# Mutating a nanobody against mouse TSLP

The target was mouse thymic stromal lymphopoietin (TSLP).

Target sequence: YNFSNCNFTSITKIYCNIIFHDLTGDLKGAKFEQIEDCESKPACLLKIEYYTLNPIPGCPSLPDKTFARRTREALNDHCPGYPETERNDGTQEMAQEVQNICLNQTSQILRLWYSFMQSPE

Starting nanobody, numbered sequentially along the chain: QGQLVESGGGLVQPGGSLRLSCADAGSIKGILSVAWYRQAPGKERELVARIVNGRFPNYADFVKGRFTISRDNAKSTLYLQMNSLKPEDTAMYYCARLDLGRVSIDEYWGQGTRVTVSA

Predicted complex (target, then binder):
């Protein structure tokens, strides 16, 4: 999908008003290591979509978190032609939840949103 | 090391105005948000207004256009302009900041400034 088609003003409003609260609430009091970055709003949304909405080993709950559901909704509502998201992980058996993996992944997503806010369209 | 110092609280009549200030003394690098919270006696602390990543202000529903949050980046000062004040706005008002550190989110709070709205 070409994220250059998205309404970045609307996505920015959804992030600032809704997703930010849920995302940062999950991270308070945590230690993490960040390595992800991005340099344009479309490139940032590509990575945000990938890291937020795909299941990972050690954090099967990630795509079901409130911030992840609201990210999916924002993309569906404000990215023309964005494919409807289907839960595809029902056929994949995920590893047990490992808290530091979830917190580290959530922190990567927060860094990507921070970079999205700073990046040109 | 953000040190937050609020000022501008006081006693005001219903319908009056106050401007709260918060010297937020930190670098603007890595700021995730700056916000005003309030806590009335016997109630939980609640968000009043927030600016995420220096971009868009957002407001609690009870504000209904009466308050305006802003930040002067050159002065490192966060403001809350409060107009059309009501007795239910009586509370301790707190400035807060979230920073994105390398290994954590760093949260800073001020000591608060008291706002009393009474006839």
């Amino acid at each position: 999908y070409n994220f250059s088609n998205c309404n970045f003003t609307s996505i920015t409003k959804i992030y600032c008003n809704i997703i930010f609260h849920d995302l940062t609430g999950d991270l308070k009091g945590a230690k993490f290591e960040q390595i992800e970055d991005c340099e344009s709003k479309p490139a940032c949304l590509l990575k945000i979509e990938y890291y937020t909405l795909n299941p990972i080993p050690g954090c099967p709950s990630l795509p079901d978190k409130t911030f992840a559901r609201r990210t999916r909704e924002a993309l569906n509502d404000h990215c023309p032609g964005y494919p409807e998201t289907e839960r595809n992980d029902g056929t994949q058996e995920m590893a047990q939840e490992v808290q530091n993996i979830c917190l580290n992944q959530t922190s990567q997503i927060l860094r990507l949103w921070y970079s999205f806010m700073q990046s040109p369209e | 090391q953000g040190q937050l110092v609020e000022s501008g609280g006081g006693l005001v009549q219903p319908g009056g105005s106050l401007r709260l200030s918060c010297a937020d003394a930190g670098s603007i690098k890595g700021i995730l948000s700056v916000a005003w919270y309030r806590q009335a006696p016997g109630k939980e602390r609640e968000l009043v207004a927030r600016i995420v990543n220096g971009r868009f202000p957002n407001y609690a529903d009870f504000v209904k256009g009466r308050f305006t949050i802003s930040r002067d980046n050159a002065k490192s000062t966060l403001y809350l302009q409060m107009n059309s004040l009501k007795p239910e706005d009586t509370a301790m008002y707190y400035c807060a900041r979230l920073d994105l550190g390398r290994v954590s989110i760093d949260e800073y709070w001020g000591q608060g400034t008291r706002v009393t709205v009474s006839a």

Every structure and every effect on binding described here was computed, not measured.

## Candidate 1: N58E

The nanobody's N58, in CDR2, hydrogen-bonded to the backbone of target C16. Under N58E, the predicted interface became neither stronger nor weaker. The glutamate gave up that bond and rested against target N17, which suggested the bond was dispensable. The starting design remained the template, the sequence on which further mutations were made.

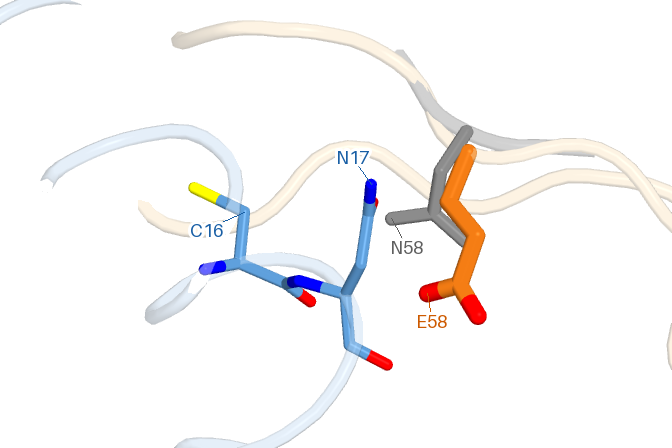
N58E beside target C16 and N17, with the old side chain gray, the new one orange and target residues blue. Each close-up shows one of several predicted models, with close polar atoms joined by dashes; the text goes by what most predictions agree on, which may be fewer bonds.

## Candidate 2: F56Y

F56, also in CDR2, lay against target T12 and C16. The modelled interaction of the F56Y variant kept the strength of the template, and the mutation was left behind. Tyrosine held both contacts and added target K13. Presumably the shared ring did the work and the hydroxyl added little.

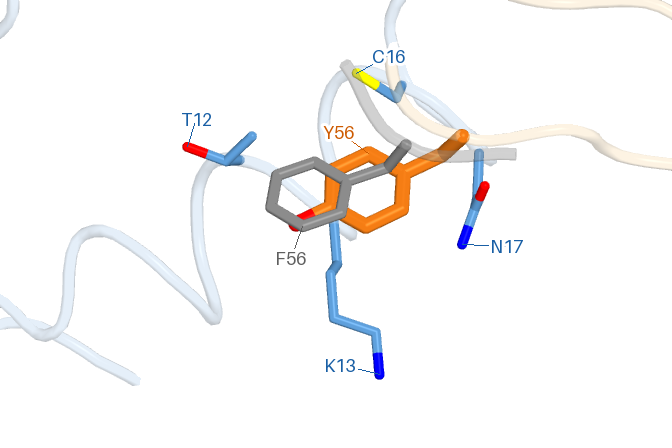
F56Y with target T12, K13, C16 and N17.

## Candidate 3: L98Y

In CDR3, L98 leaned on target F20. In silico, the L98Y variant's affinity declined relative to the template. Tyrosine lost F20 and only grazed target T24, probably because a long, rigid ring could not settle where the branched leucine had.

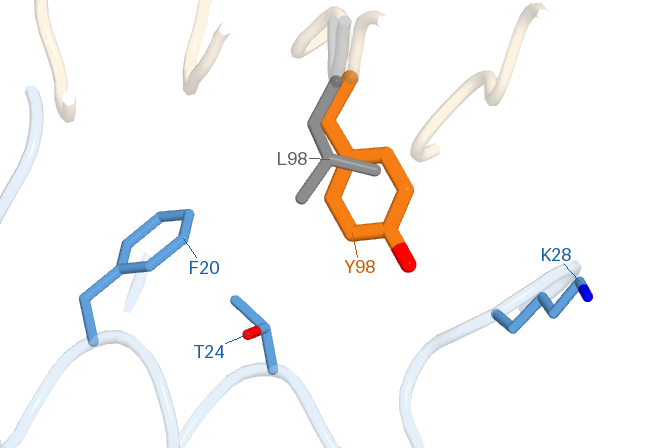
L98Y with target F20, T24 and K28.

## Candidate 4: R102I

R102 of CDR3 made only glancing contact with target F32 and Q34. With R102I in place, predicted binding rose slightly, and this became the template. The backbone of I102 hydrogen-bonded to target R111, and nanobody L32 gained contact with target Y114. Removing a positive charge may have let the loop approach the target's arginine.

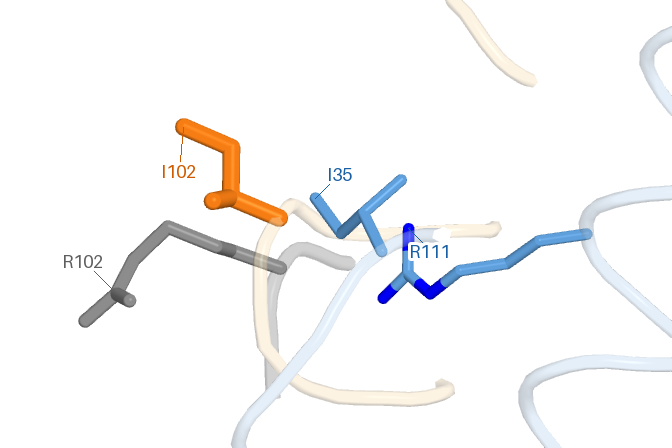
R102I with target I35 and R111.

## Candidate 5: V52I

V52 in CDR2 nestled among target Y15, C16 and F20. Under V52I, the computed interface was about as strong as before, so valine stayed. Isoleucine kept C16 and F20 but not Y15. The site apparently tolerated an extra carbon without rewarding it.

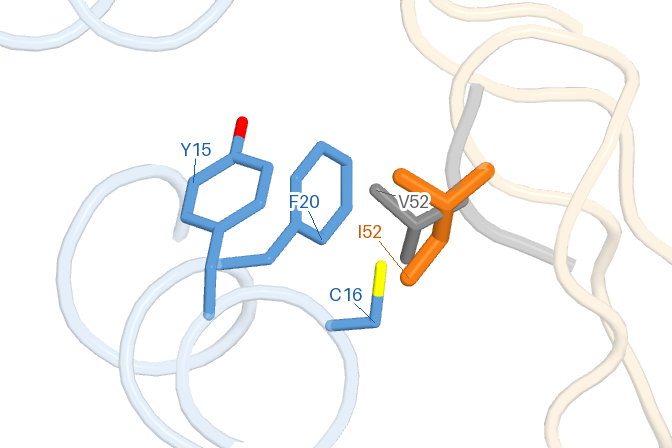
V52I against target Y15, C16 and F20.

## Candidate 6: V52Y

The same valine, seated on target Y15, C16 and F20, was next changed to tyrosine. The variant's predicted interaction lost strength against the template. Y52 hydrogen-bonded to target H21 and the C16 backbone, but it left Y15, and nanobody S33 and R50 came off target F20. The ring's bulk likely cost more in packing than the new bonds returned.

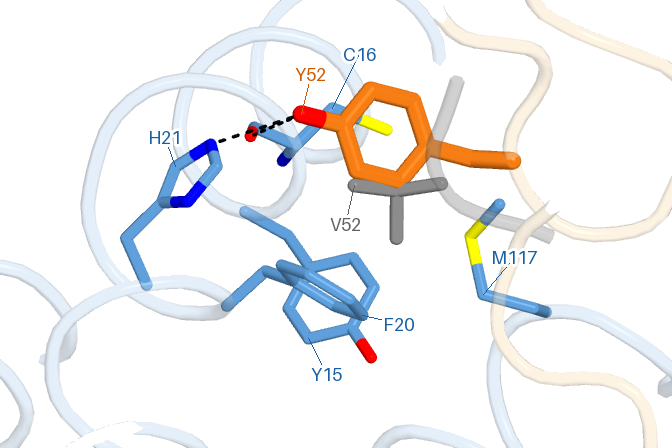
V52Y among target Y15, C16, F20, H21 and M117.

## Candidate 7: I102N

I102 in CDR3 held target R111 through its backbone. In silico, the I102N variant's affinity was on par with the template, which kept isoleucine. Asparagine made the same bond, as one might expect of a main-chain contact that does not need a hydrophobic side chain.

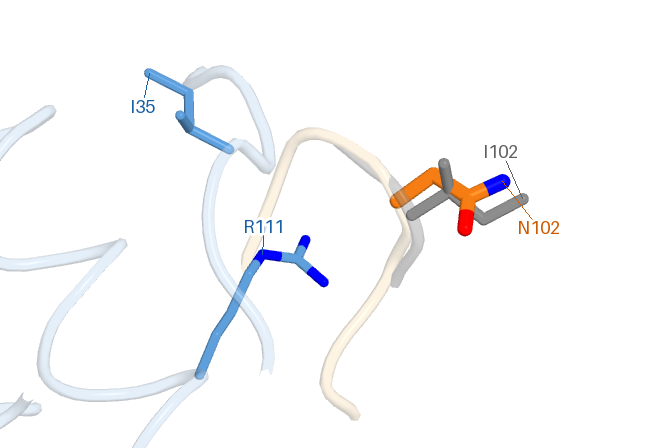
I102N with target I35 and R111.

## Candidate 8: N53Q

In the template, N53 of CDR2 rested on target M117. With N53Q in place, modelled binding rose, and the mutation joined R102I in the template. Glutamine lay along target Y114 and M117 and hydrogen-bonded to target Y15 and the Y114 backbone. Its extra methylene plausibly carried the amide to partners that asparagine could not reach.

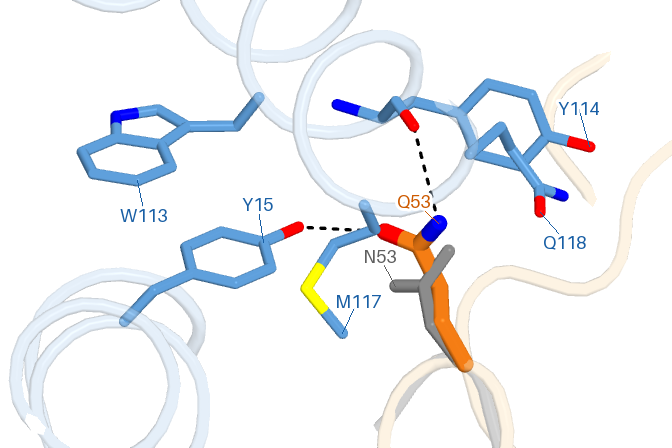
N53Q among target Y15, W113, Y114, M117 and Q118.

## Candidate 9: N58E and V103Y

By now N58 in CDR2 only brushed target C16 and N17, while V103 in CDR3 paired backbone to backbone with target F32. Under N58E and V103Y together, the predicted interface neither strengthened nor weakened, and neither was kept. E58 stayed peripheral and Y103 preserved the main-chain hydrogen bond, so these side chains seemed to matter little.

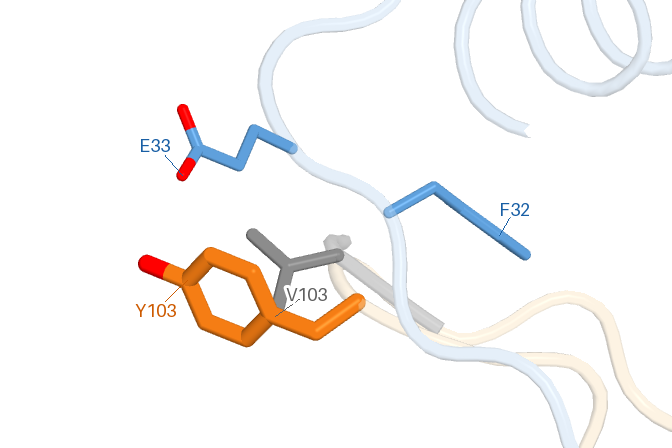
V103Y with target F32 and E33.

## Candidate 10: F56L

The ring of nanobody F56 now covered target T9, T12 and K13. The computed interaction of the F56L variant lost strength against the template. Leucine merely skimmed target K13 and N17, and nanobody Q53 lost its hydrogen bonds. Hydrophobicity alone seemed insufficient: a broad ring on this helix may have steadied the rest of CDR2.

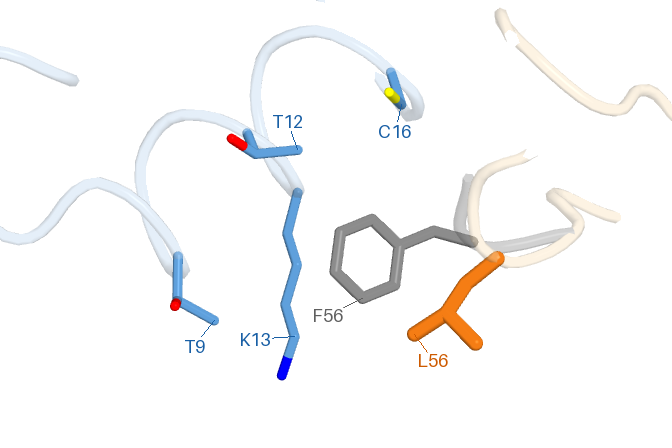
F56L against target T9, T12, K13 and C16.

## Candidate 11: F56Q

Glutamine then replaced the same phenylalanine over target T9, T12 and K13. In silico, the F56Q variant's affinity fell below the template's. Q56 hardly reached K13, and nanobody V52 and Q53 both lost target Y15. With tyrosine tolerated earlier and leucine not, the likeliest requirement was an aromatic face.

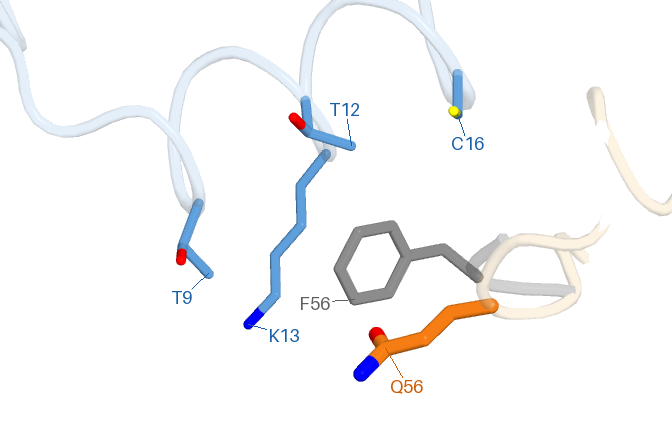
F56Q against target T9, T12, K13 and C16.

## Candidate 12: Q53L

Q53 in CDR2 combined packing against target Y114 and M117 with hydrogen bonds to target Y15 and the Y114 backbone. With Q53L in place, predicted binding fell sharply. Leucine kept the packing but could not form the bonds, and nanobody V52 slipped off Y15. That pointed to the amide, at glutamine's reach, as the valuable part.

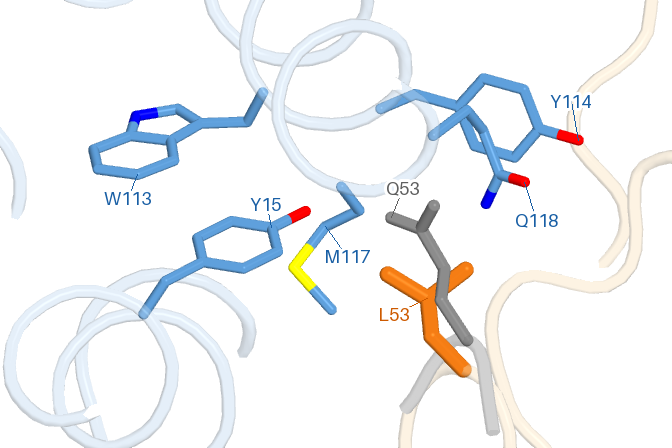
Q53L among target Y15, W113, Y114, M117 and Q118.

## Candidate 13: Q53F and S104G

This pair replaced nanobody Q53, with its bonds to target Y15 and Y114, and S104 of CDR3, which lightly touched target A30, K31 and F32. Under Q53F and S104G, the predicted interface became far weaker. The complex could not be modelled reliably, so no contacts explain the result. Losing the amide would fit Q53L, but glycine might also have loosened CDR3.

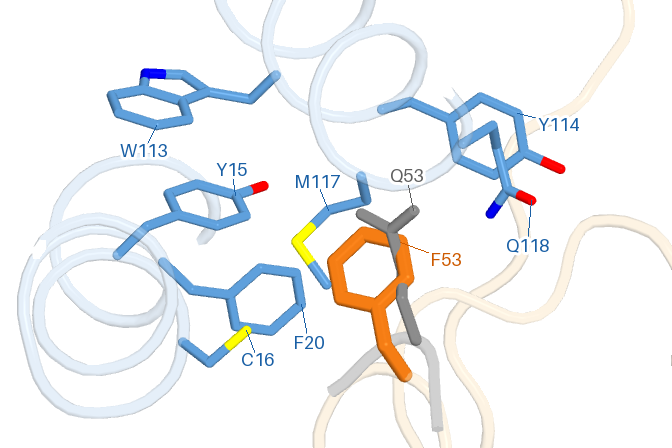
Q53F with target residues including Y15, F20, Y114 and M117.

## Candidate 14: N58E

N58E was tried alone on the current template, where nanobody N58 sat at the fringe of target C16 and N17. The variant's modelled interaction matched the template's strength, and asparagine stayed. Glutamate was just as loosely engaged, again suggesting that little depended on this side chain.

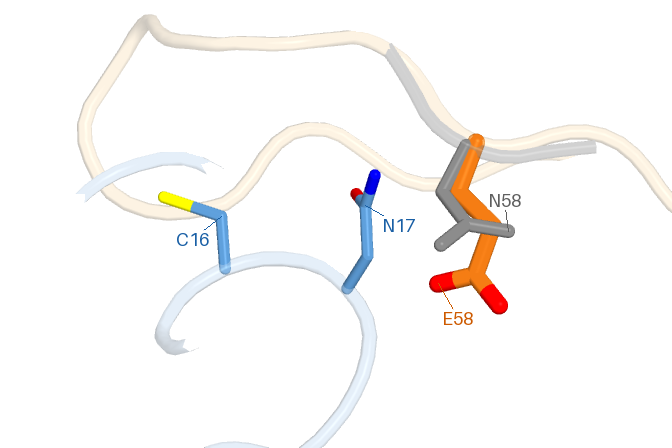
N58E near target C16 and N17.

## Candidate 15: E107Q

E107 in CDR3 lay against target K28 and formed a salt bridge with it. In silico, the E107Q variant's affinity was level with the template's, and it was not adopted. Glutamine kept the packing, while nanobody Y37 picked up a hydrogen bond to K28. The charge pair was apparently worth little, or easily compensated.

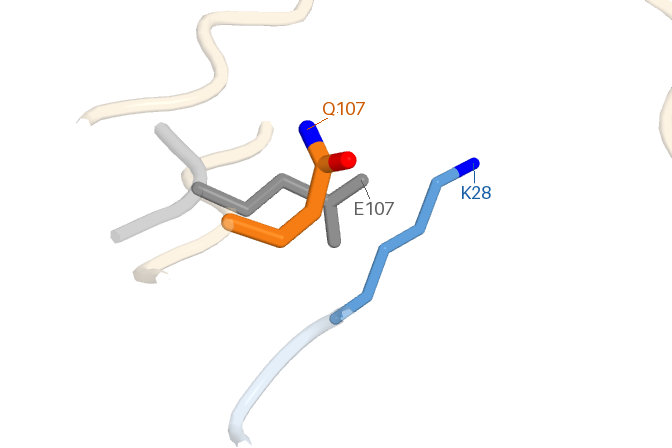
E107Q beside target K28.

## Candidate 16: G30E and V52F

G30 in CDR1 scarcely met target Y114, while V52 in CDR2 sat against target Y15, C16 and F20. With G30E and V52F in place, computed binding fell steeply. E30 gained a salt bridge to target R111 and contact with Y114, but F52 lost Y15, as did nanobody Q53, and nanobody S33 and R50 left F20. The resemblance to V52Y suggested crowding, although neither mutation was tested alone.

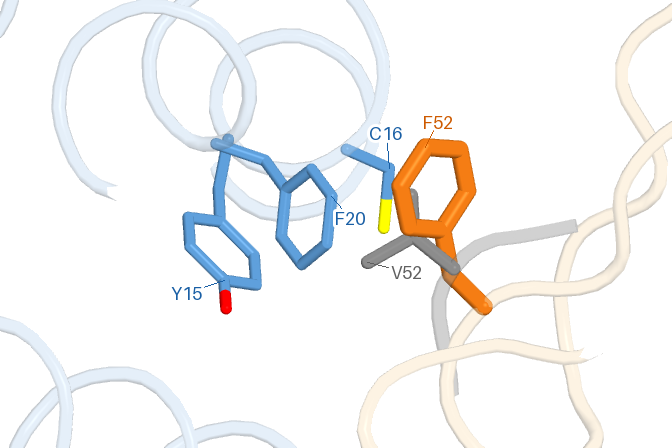
V52F against target Y15, C16 and F20.

## Candidate 17: I31Y

I31 of CDR1 had only marginal contact with target Y114. Under I31Y, the predicted interface was neither stronger nor weaker, and the template stood. Tyrosine remained equally marginal. Nanobody Q53 lost its hydrogen bonds while nanobody N58 gained one to the target C16 backbone. That may have compensated, but it cautions against explaining an outcome by individual modelled bonds.

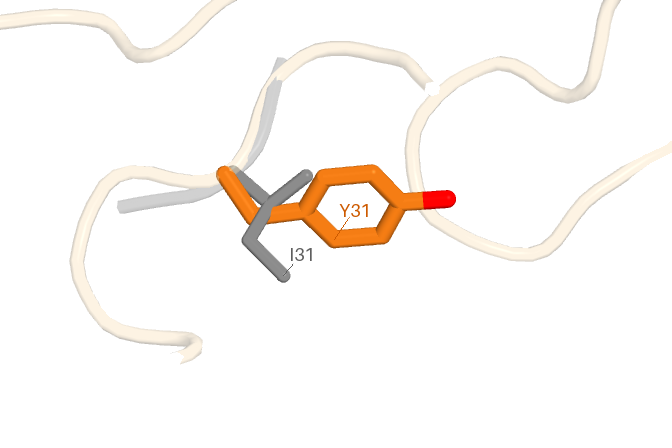
I31Y, with no target residue close enough to be drawn.

## Candidate 18: R55W and E107Y

R55 in CDR2 leaned on target M117, and E107 in CDR3 was salt-bridged to target K28. The double mutant's predicted interaction gained a little strength over the template, and both mutations were kept. W55 spread over target T12, K13 and C16, taking over T12 and K13 from nanobody F56. Y107 lay on target L27 and K28 and hydrogen-bonded to the backbones of target T24 and L27. Either new ring could have supplied the gain.

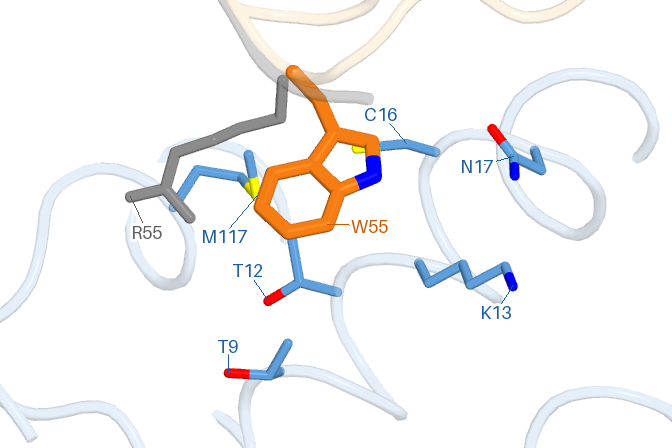
R55W with target residues including T12, K13, C16 and M117.

## The final design and what the target wants

Candidate 18, carrying N53Q, R55W, R102I and E107Y, was the best overall. Its predicted binding was far better than that of the starting design, though confidence in the modelled interface was only moderate.

Final sequence: QGQLVESGGGLVQPGGSLRLSCADAGSIKGILSVAWYRQAPGKERELVARIVQGWFPNYADFVKGRFTISRDNAKSTLYLQMNSLKPEDTAMYYCARLDLGIVSIDYYWGQGTRVTVSA

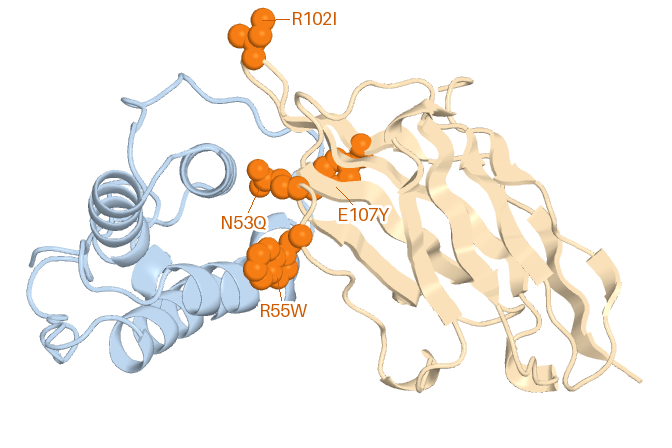
The final complex, with the target pale blue, the nanobody pale orange and side chains that differ from the start as orange spheres.

The predictions favored a hydrophobic center around target F20, supplied by nanobody L32, V52 and L98 and flanked by S33 and R50. Positions 52 and 98 did best with branched aliphatic side chains. Nanobody L100 and I105, never mutated, extended the packing across target L27, F32, L110 and Y114.

In CDR2, the models preferred glutamine at 53, reaching target Y15 while lying on Y114 and M117, and an aromatic face over target T12 and K13, provided first by nanobody position 56 and finally by 55. CDR3 held target R111 and F32 through the backbone of residues 101 to 103, with uncharged side chains slightly preferred to arginine at 102. Nanobody position 107 needed no negative charge and accommodated tyrosine, while the mutations at 31, 58 and 103 made little difference.

The predictions argued against aromatic bulk at nanobody positions 52 and 98, a hydrophobic replacement for Q53, and removing the ring at 56 while it covered the target helix. New hydrogen bonds or salt bridges did not rescue the candidates with a ring at 52, in which packing around target Y15 and F20 had come apart.